# An antibody Fv against a phage integrase SAM-like domain

The target is a phage integrase SAM-like domain-containing protein from Sphingobacteriaceae, or possibly one domain of it.

Target sequence: MLGNREETKILNKYIDQFQAKVYEAQDILIRESLEVTADAIRNQVLGKKEAVKTIIEIFTEHNNKVEALVGKEFAAGTLERYKTSLKHTQDFIEWKYKVKDLDIKKIDNHFISEYEFYLRTVRNCANNSAVKYIKNFGKIVRICLANSWITANWNCNSLLEVFYCQIIVF

Starting Fv: VH: EVQLVESGGGLIQPGGSLRLSCAASGLTISDYDMHWVRQAPGKGLEWVSVLLLEEPPRYADSVKGRFTISRNNSKNTLYLQMNSLRAEDTAIYYCARGTPHGLDSWGQGTLVTVSS VL: DIQMTQSPSSVSASVGDRVTITCRASQGIYNALAWYQQKPGKAPQLLIYAADSLESGVPPRFSGSGSGTDFTLTITSLQPEDFASYYCQQYFYVDKITFGGGTKVEIK

Predicted structure:
Amino acid sequence: MLGNREETKILNKYIDQFQAKVYEAQDILIRESLEVTADAIRNQVLGKKEAVKTIIEIFTEHNNKVEALVGKEFAAGTLERYKTSLKHTQDFIEWKYKVKDLDIKKIDNHFISEYEFYLRTVRNCANNSAVKYIKNFGKIVRICLANSWITANWNCNSLLEVFYCQIIVF
Amino acid sequence: EVQLVESGGGLIQPGGSLRLSCAASGLTISDYDMHWVRQAPGKGLEWVSVLLLEEPPRYADSVKGRFTISRNNSKNTLYLQMNSLRAEDTAIYYCARGTPHGLDSWGQGTLVTVSS
Amino acid sequence: DIQMTQSPSSVSASVGDRVTITCRASQGIYNALAWYQQKPGKAPQLLIYAADSLESGVPPRFSGSGSGTDFTLTITSLQPEDFASYYCQQYFYVDKITFGGGTKVEIK
Repeated sequence: MLGNREETKILNKYIDQFQAKVYEAQDILIRESLEVTADAIRNQVLGKKEAVKTIIEIFTEHNNKVEALVGKEFAAGTLERYKTSLKHTQDFIEWKYKVKDLDIKKIDNHFISEYEFYLRTVRNCANNSAVKYIKNFGKIVRICLANSWITANWNCNSLLEVFYCQIIVF
Repeated sequence: EVQLVESGGGLIQPGGSLRLSCAASGLTISDYDMHWVRQAPGKGLEWVSVLLLEEPPRYADSVKGRFTISRNNSKNTLYLQMNSLRAEDTAIYYCARGTPHGLDSWGQGTLVTVSS
Repeated sequence: DIQMTQSPSSVSASVGDRVTITCRASQGIYNALAWYQQKPGKAPQLLIYAADSLESGVPPRFSGSGSGTDFTLTITSLQPEDFASYYCQQYFYVDKITFGGGTKVEIK
């Protein structure tokens, strides 16, 4: 029975150390103005080298590649449309979530439908413009899928969800 | 530091025209919705116009057809062309930057007086 | 158009007083409501956005509340520099923003 007391002390010390790491991770995320989620805390605690991928970061990287290929694969007007799409996406995130950027794992059907609502109401975009901006955002989703940063588990059961799946994923 | 500086105001007779300018520094005006807002002497704020990203500009009903908003990206300058001016257009005209959180940067304003 | 009804139109108050200003939208605007302060002879300055969020550098004696159609700006301990005009503004439609009529806060 003496071994059980020693095992309990070791376990309690381990739990205390783990709790301290969790609070440290939360503090880091708050100081960096990042969203505090269970996944973000886990990554900080485990010391993973893999950085959190965010929507504006990836969209900016995509636009930088497009810019480097202007005059070769892309017209200057194509770059301007991607720049506007990035700005609308960033403004939507700030409007909806009060943050400057968002984890790509937050991209789901609700995110897309709220973004369309934003474009059609708050921005009062014409129908063709709103569809174009959603299609441009869809390229970012496809980049994330191709790199295995998110999974293709989008629910496509309703007519609206089928529309988004065809524009965004496929 | 963001700065917006309006100019081009003055005294004009009814039916006349003026062009207002808003020179920007510390921001690229083509990245933002840019607004004109006016304030008649002793009165409140009245929205006039917005130049939107990749959408047609919008105008208040009171100025539609008479005012035209535009920009010159190489000069980083917003314009308001005001034609067929009326006495009720007398106001201080402000330019302002639009953000998802309202108008976060304003110029000092330029006075337009329309009187006989 | 979304009409913004702001009240009172003016208030006389002393330093240290609590001042409350209300703003009502003619339709739901979620939290897309900003408050501006304008001192005499100066341009407006953004105080509060998203109904309740303080712009950088705004003293904590200012607070905003509300959602939907009914919004409130509160100054909990009025200071000499707070005597100014205050405006609410909806930005739910960025292509047709509208302002309240304004509230002048004056020294008693």

The site is mostly helical. One stretch runs from Thr84 to Lys98, and another from Glu114 through the loop at Asn124 to Tyr133. Both mix charged side chains with aromatic ones.

Antibody residues are marked HC (heavy chain) or LC (light chain) and numbered sequentially along each chain; unmarked residues are the target's. Each mutant is compared with the parent, the best design so far. The structures and binding effects, however plausible, are computed and have not been measured.

## The target loop and the Lys98 edge

The first substitution is HC glutamate 55 to aspartate. The glutamate lies against Cys125 and hydrogen-bonds to Ser129. The change is predicted to weaken binding greatly. No reliable binding mode emerges, but a side chain one carbon shorter may fail to reach the serine.

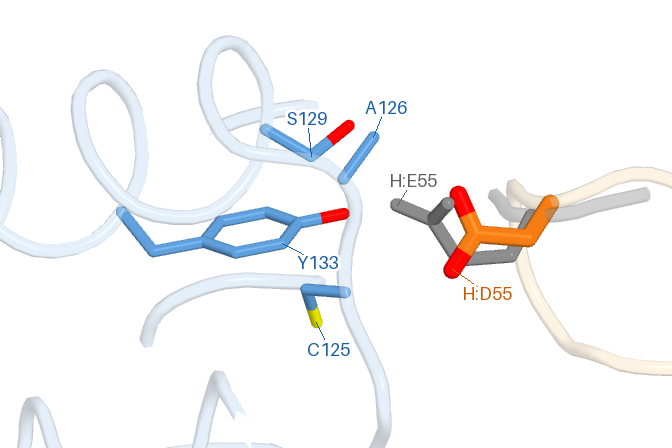
HC glutamate 55 (gray) to aspartate (orange), with target Cys125, Ala126, Ser129 and Tyr133 in blue. These views use one predicted model apiece and draw its polar contacts as dashes; the text follows the consensus of the predictions, so the two can differ.

LC aspartate 52 to serine replaces the salt-bridge partner of Lys98. This mutant is a far poorer predicted binder and cannot be placed on the target with confidence. A neutral hydroxyl is probably an inadequate stand-in for the negative charge.

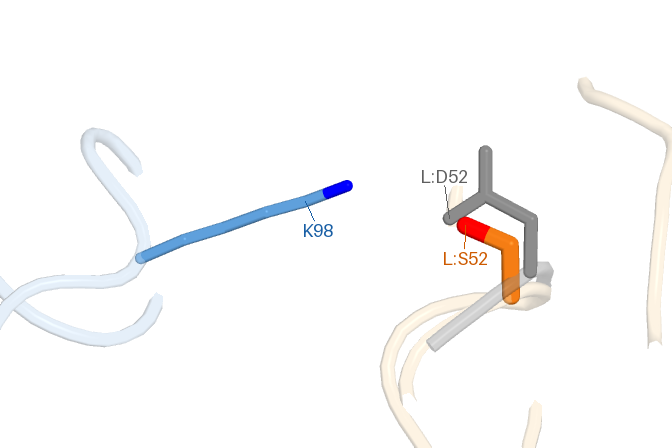
LC aspartate 52 to serine, beside target Lys98.

Nearby, LC alanine 50 to glutamine lengthens a residue that only grazes Lys98. Predicted binding is about the same, so the parent stays. Glutamine rests on Lys98 and hydrogen-bonds to the Glu94 backbone, and LC Tyr30 settles onto Phe117. HC Glu55 loses its packing on Cys125, so gains and losses may cancel.

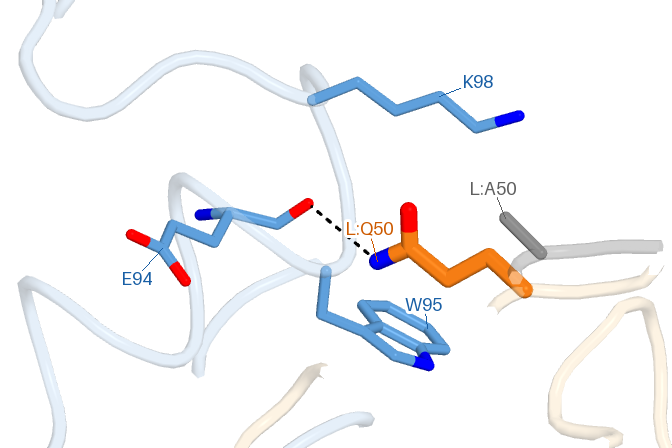
LC alanine 50 to glutamine, with target Glu94, Trp95 and Lys98.

LC aspartate 95 to asparagine alters a residue that touches and hydrogen-bonds to Asn124. Predicted binding weakens sharply, and the modelled complex is uncertain. Since the two side chains are nearly the same size, the charge or the second acceptor oxygen probably matters.

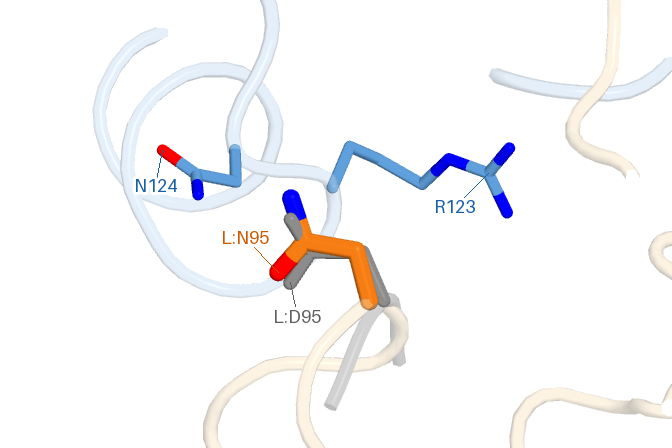
LC aspartate 95 to asparagine, near target Arg123 and Asn124.

HC glutamate 55 to histidine returns to the contact with Cys125 and Ser129. The result is a much poorer predicted binder with no dependable placement. Taken with the aspartate mutant, this suggests that the position needs both glutamate's reach and its carboxylate.

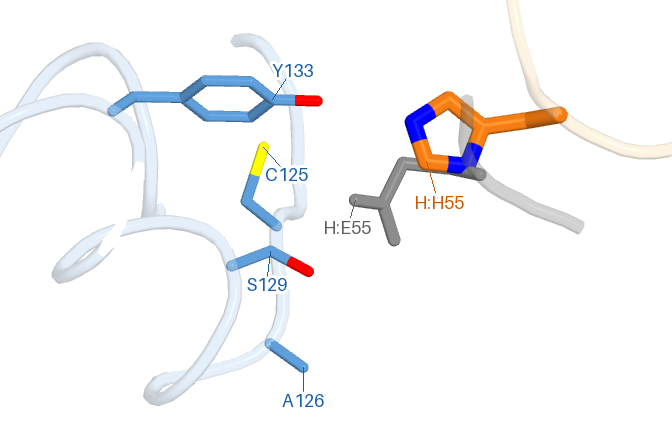
HC glutamate 55 to histidine, with target Cys125, Ala126, Ser129 and Tyr133.

## The helical faces

LC tyrosine 30 to tryptophan enlarges a ring that lightly brushes Phe117. It is predicted to weaken binding severely. The structure is too uncertain to show why, though the rigid double ring may be hard to accommodate.

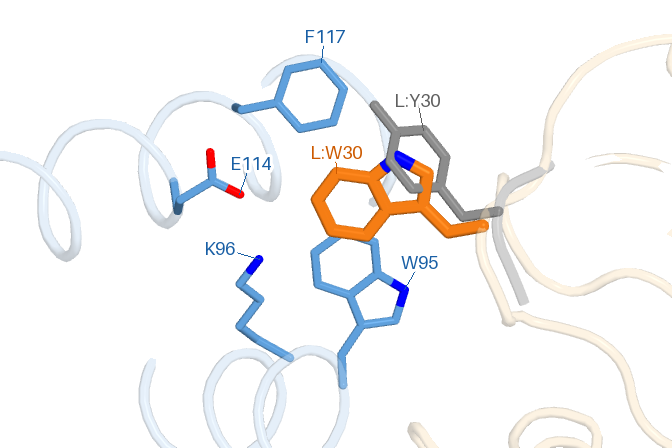
LC tyrosine 30 to tryptophan, with target Trp95, Lys96, Glu114 and Phe117.

HC glutamate 54 to glycine removes a side chain that sits against Thr84 and hydrogen-bonds to both Thr84 and Tyr133. The mutant is a far better predicted binder and becomes the parent. Glycine hardly touches either residue, while neighboring HC Leu53 gains a backbone hydrogen bond to Arg123 and loses its packing on His88. Glycine's small size and flexibility may let the loop seat better, outweighing the lost bonds.

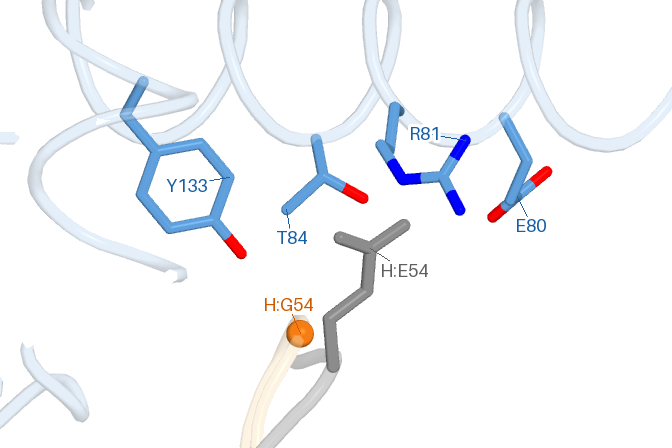
HC glutamate 54 to glycine, with target Glu80, Arg81, Thr84 and Tyr133.

HC proline 100 to asparagine replaces a ring nestled against Asp91, Glu94 and Trp95. Binding is predicted to be much weaker. Of those partners asparagine keeps only Asp91, adding a hydrogen bond to its backbone, and both LC Asp52 and LC Ser53 lose their bonds to Lys98. Proline probably supplies a broad contact while fixing the loop's shape.

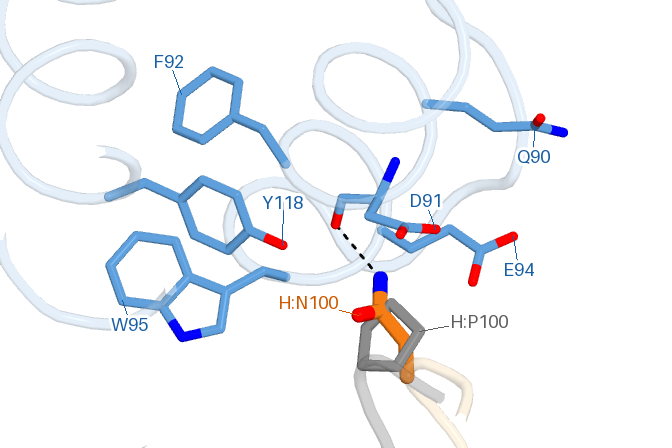
HC proline 100 to asparagine, among target residues including Asp91, Glu94 and Trp95.

LC phenylalanine 92 to glutamate changes the residue covering Phe117 and Val122. This is predicted to weaken binding greatly. Glutamate merely skims Val122, and new backbone hydrogen bonds from HC Leu53 to His88 and HC Gly54 to Tyr133 do not compensate. A carboxylate is likely a poor match for this nonpolar patch.

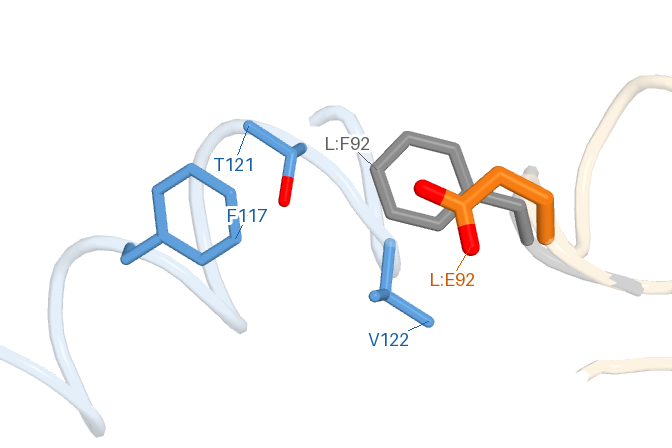
LC phenylalanine 92 to glutamate, facing target Phe117, Thr121 and Val122.

LC tyrosine 30 to arginine replaces a ring that, in the current parent, rests on Phe117. The substitution is predicted to strengthen binding and is carried forward. Arginine keeps that contact and adds a salt bridge to Glu114. The bridge appears to outweigh the nearby positive charge of Lys96 and the loss of two contacts, HC Tyr32 with Lys87 and LC Phe92 with Val122.

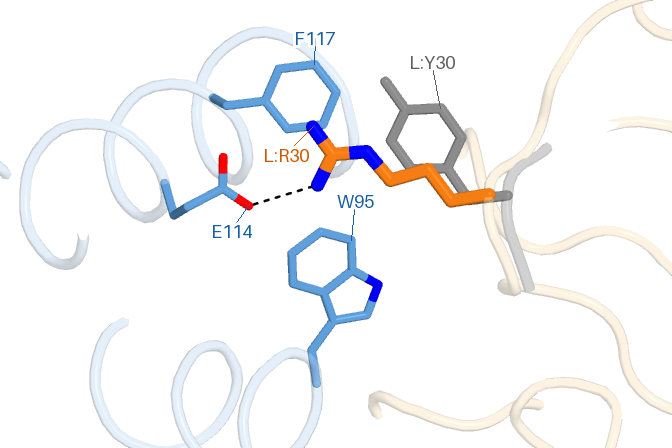
LC tyrosine 30 to arginine, with target Trp95, Glu114 and Phe117.

LC arginine 30 to valine then exchanges the residue that pairs with Glu114, touches Phe117 and lies close to Lys96. The mutant is a far poorer predicted binder, so arginine stays. Valine makes no lasting contact, HC His101 loses its bond to the Glu94 backbone and its packing on Trp95, and LC Ser53 loses its bond to Lys98. Valine is probably too short, although the tryptophan result suggests that size alone is not enough.

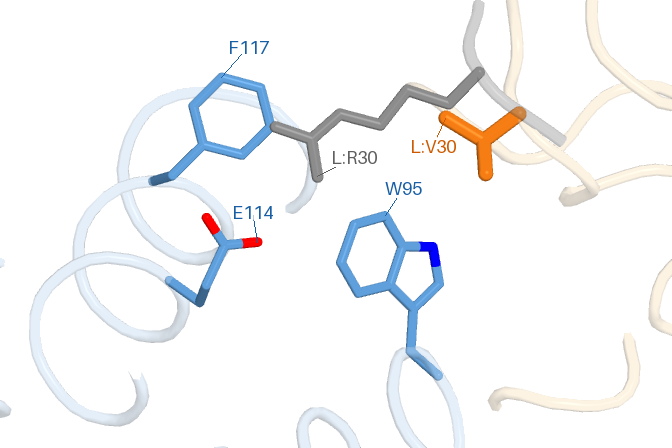
LC arginine 30 to valine, with target Trp95, Glu114 and Phe117.

HC proline 100 to valine puts another small nonpolar residue at the contact with Asp91, Glu94 and Trp95. Predicted binding weakens. Valine holds the first two but not Trp95, and HC His101 and LC Ser53 lose the same contacts as in the previous mutant. HC Tyr32 regains Lys87 and LC Arg30 reaches Trp95, yet both replacements for proline suggest that its ring helps position the surrounding residues.

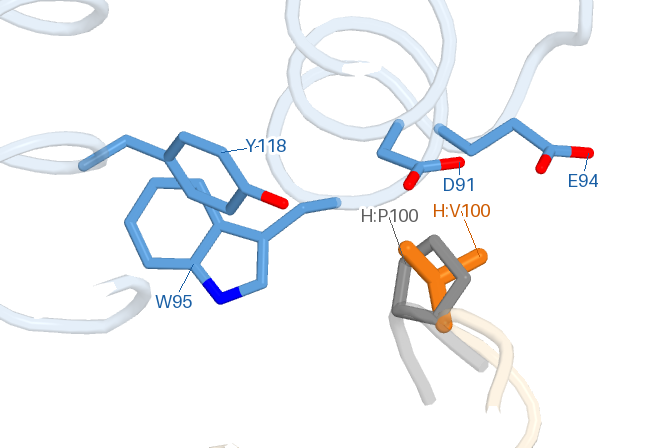
HC proline 100 to valine, with target Asp91, Glu94, Trp95 and Tyr118.

## Around Thr121, Val122 and Arg123

LC tyrosine 91 to tryptophan enlarges a residue in marginal contact with Trp95 and Val122. It gives a poorer predicted binder. Tryptophan only grazes Val122, while HC His101 comes off Trp95 and LC Phe92 off Thr121. The added bulk may displace its neighbors.

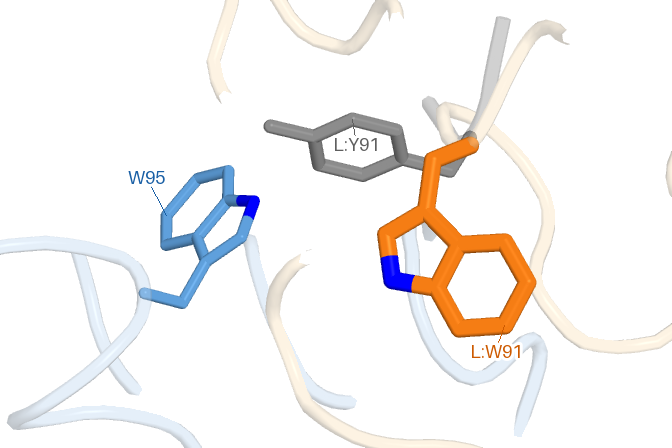
LC tyrosine 91 to tryptophan, near target Trp95.

LC tyrosine 93 to histidine changes the ring lying against Thr121. Binding is predicted to strengthen, and this mutant becomes the parent. Histidine preserves the packing and adds a hydrogen bond to the Thr121 backbone. Its compact ring probably places a polar atom where tyrosine's distant hydroxyl cannot go.

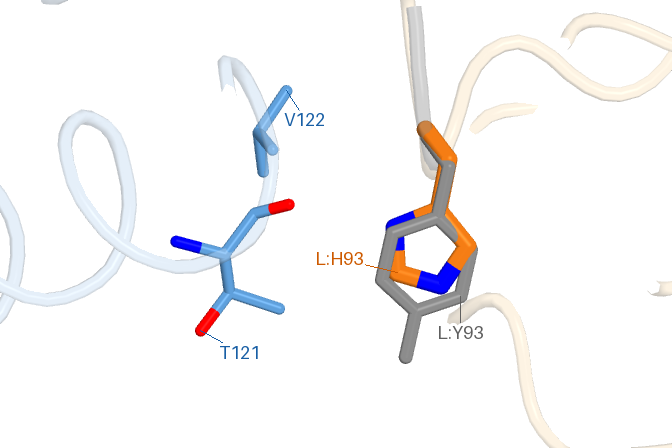
LC tyrosine 93 to histidine, beside target Thr121 and Val122.

HC aspartate 33 to glutamate lengthens the salt-bridge partner of Arg123. The change is predicted to weaken binding. The bridge survives and HC Leu53 gains a backbone hydrogen bond to His88, but HC Glu55 loses its bond to the Ala126 backbone. Fitting the extra carbon may shift the adjacent HC loop.

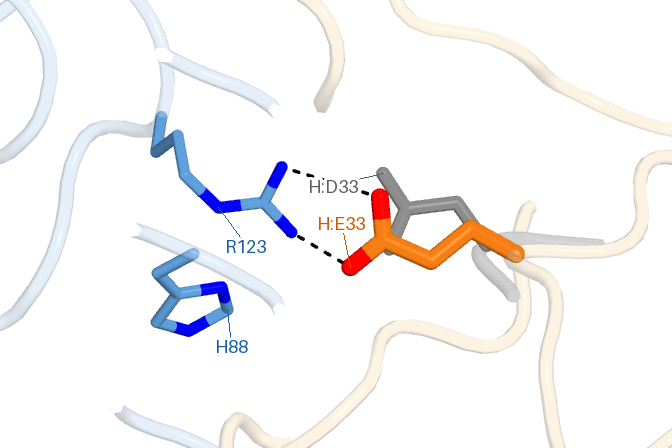
HC aspartate 33 to glutamate, with target His88 and Arg123.

LC isoleucine 97 to leucine swaps isomers at a position with no persistent target contact. Predicted binding is essentially unchanged, and the parent is kept. Leucine makes no lasting contact either, which likely explains the indifference.

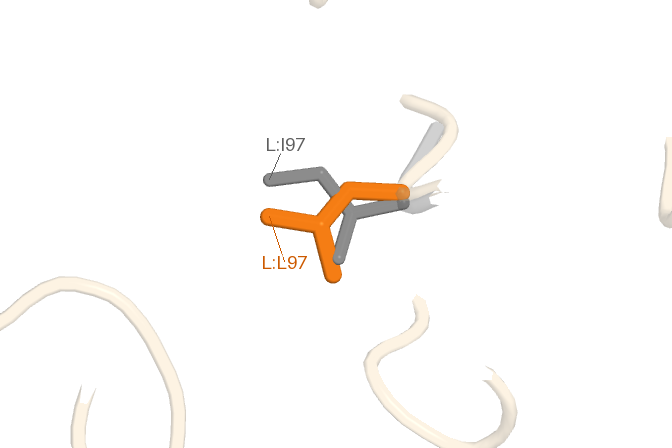
LC isoleucine 97 to leucine, with no target residue close enough to show.

## The interface as a whole

The best design combines HC glutamate 54 to glycine, LC tyrosine 30 to arginine and LC tyrosine 93 to histidine. It is a far better predicted binder than the starting Fv, and its interface is modelled with confidence.

Final Fv: VH: EVQLVESGGGLIQPGGSLRLSCAASGLTISDYDMHWVRQAPGKGLEWVSVLLLGEPPRYADSVKGRFTISRNNSKNTLYLQMNSLRAEDTAIYYCARGTPHGLDSWGQGTLVTVSS VL: DIQMTQSPSSVSASVGDRVTITCRASQGIRNALAWYQQKPGKAPQLLIYAADSLESGVPPRFSGSGSGTDFTLTITSLQPEDFASYYCQQYFHVDKITFGGGTKVEIK

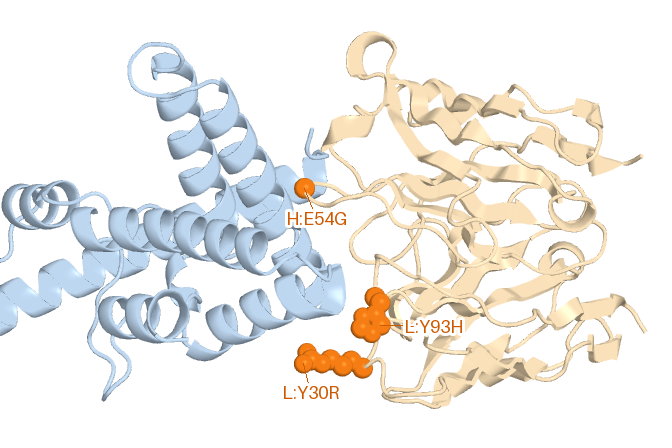
The final complex, with the target pale blue, the antibody pale orange and the side chains that differ from the start as orange spheres.

The predictions favor acidic side chains at four positions: HC Asp33 for Arg123, HC Glu55 for Ser129 and the adjoining loop, LC Asp52 for Lys98, and LC Asp95 for Asn124. For packing, they favor the rigid HC Pro100 against Asp91, Glu94 and Trp95, and the aromatic LC Phe92 on Phe117. They also prefer glycine at HC 54, a long positive side chain at LC 30 to reach Glu114, and a small polar ring at LC 93 for the Thr121 backbone. HC His101 and the backbone pairing of LC Val94 with Val122 also belong to the modelled interface, though neither position is varied here.

The changes to avoid, by the same predictions, are neutralizing the acids at HC 55, LC 52 or LC 95, altering acid length at HC 33 or HC 55, and putting a carboxylate at LC 92. Tryptophan at LC 30 or LC 91, valine at LC 30, and asparagine or valine at HC 100 are also disfavored. A new hydrogen bond does not by itself improve predicted binding, so each should be weighed against what the rest of the interface loses.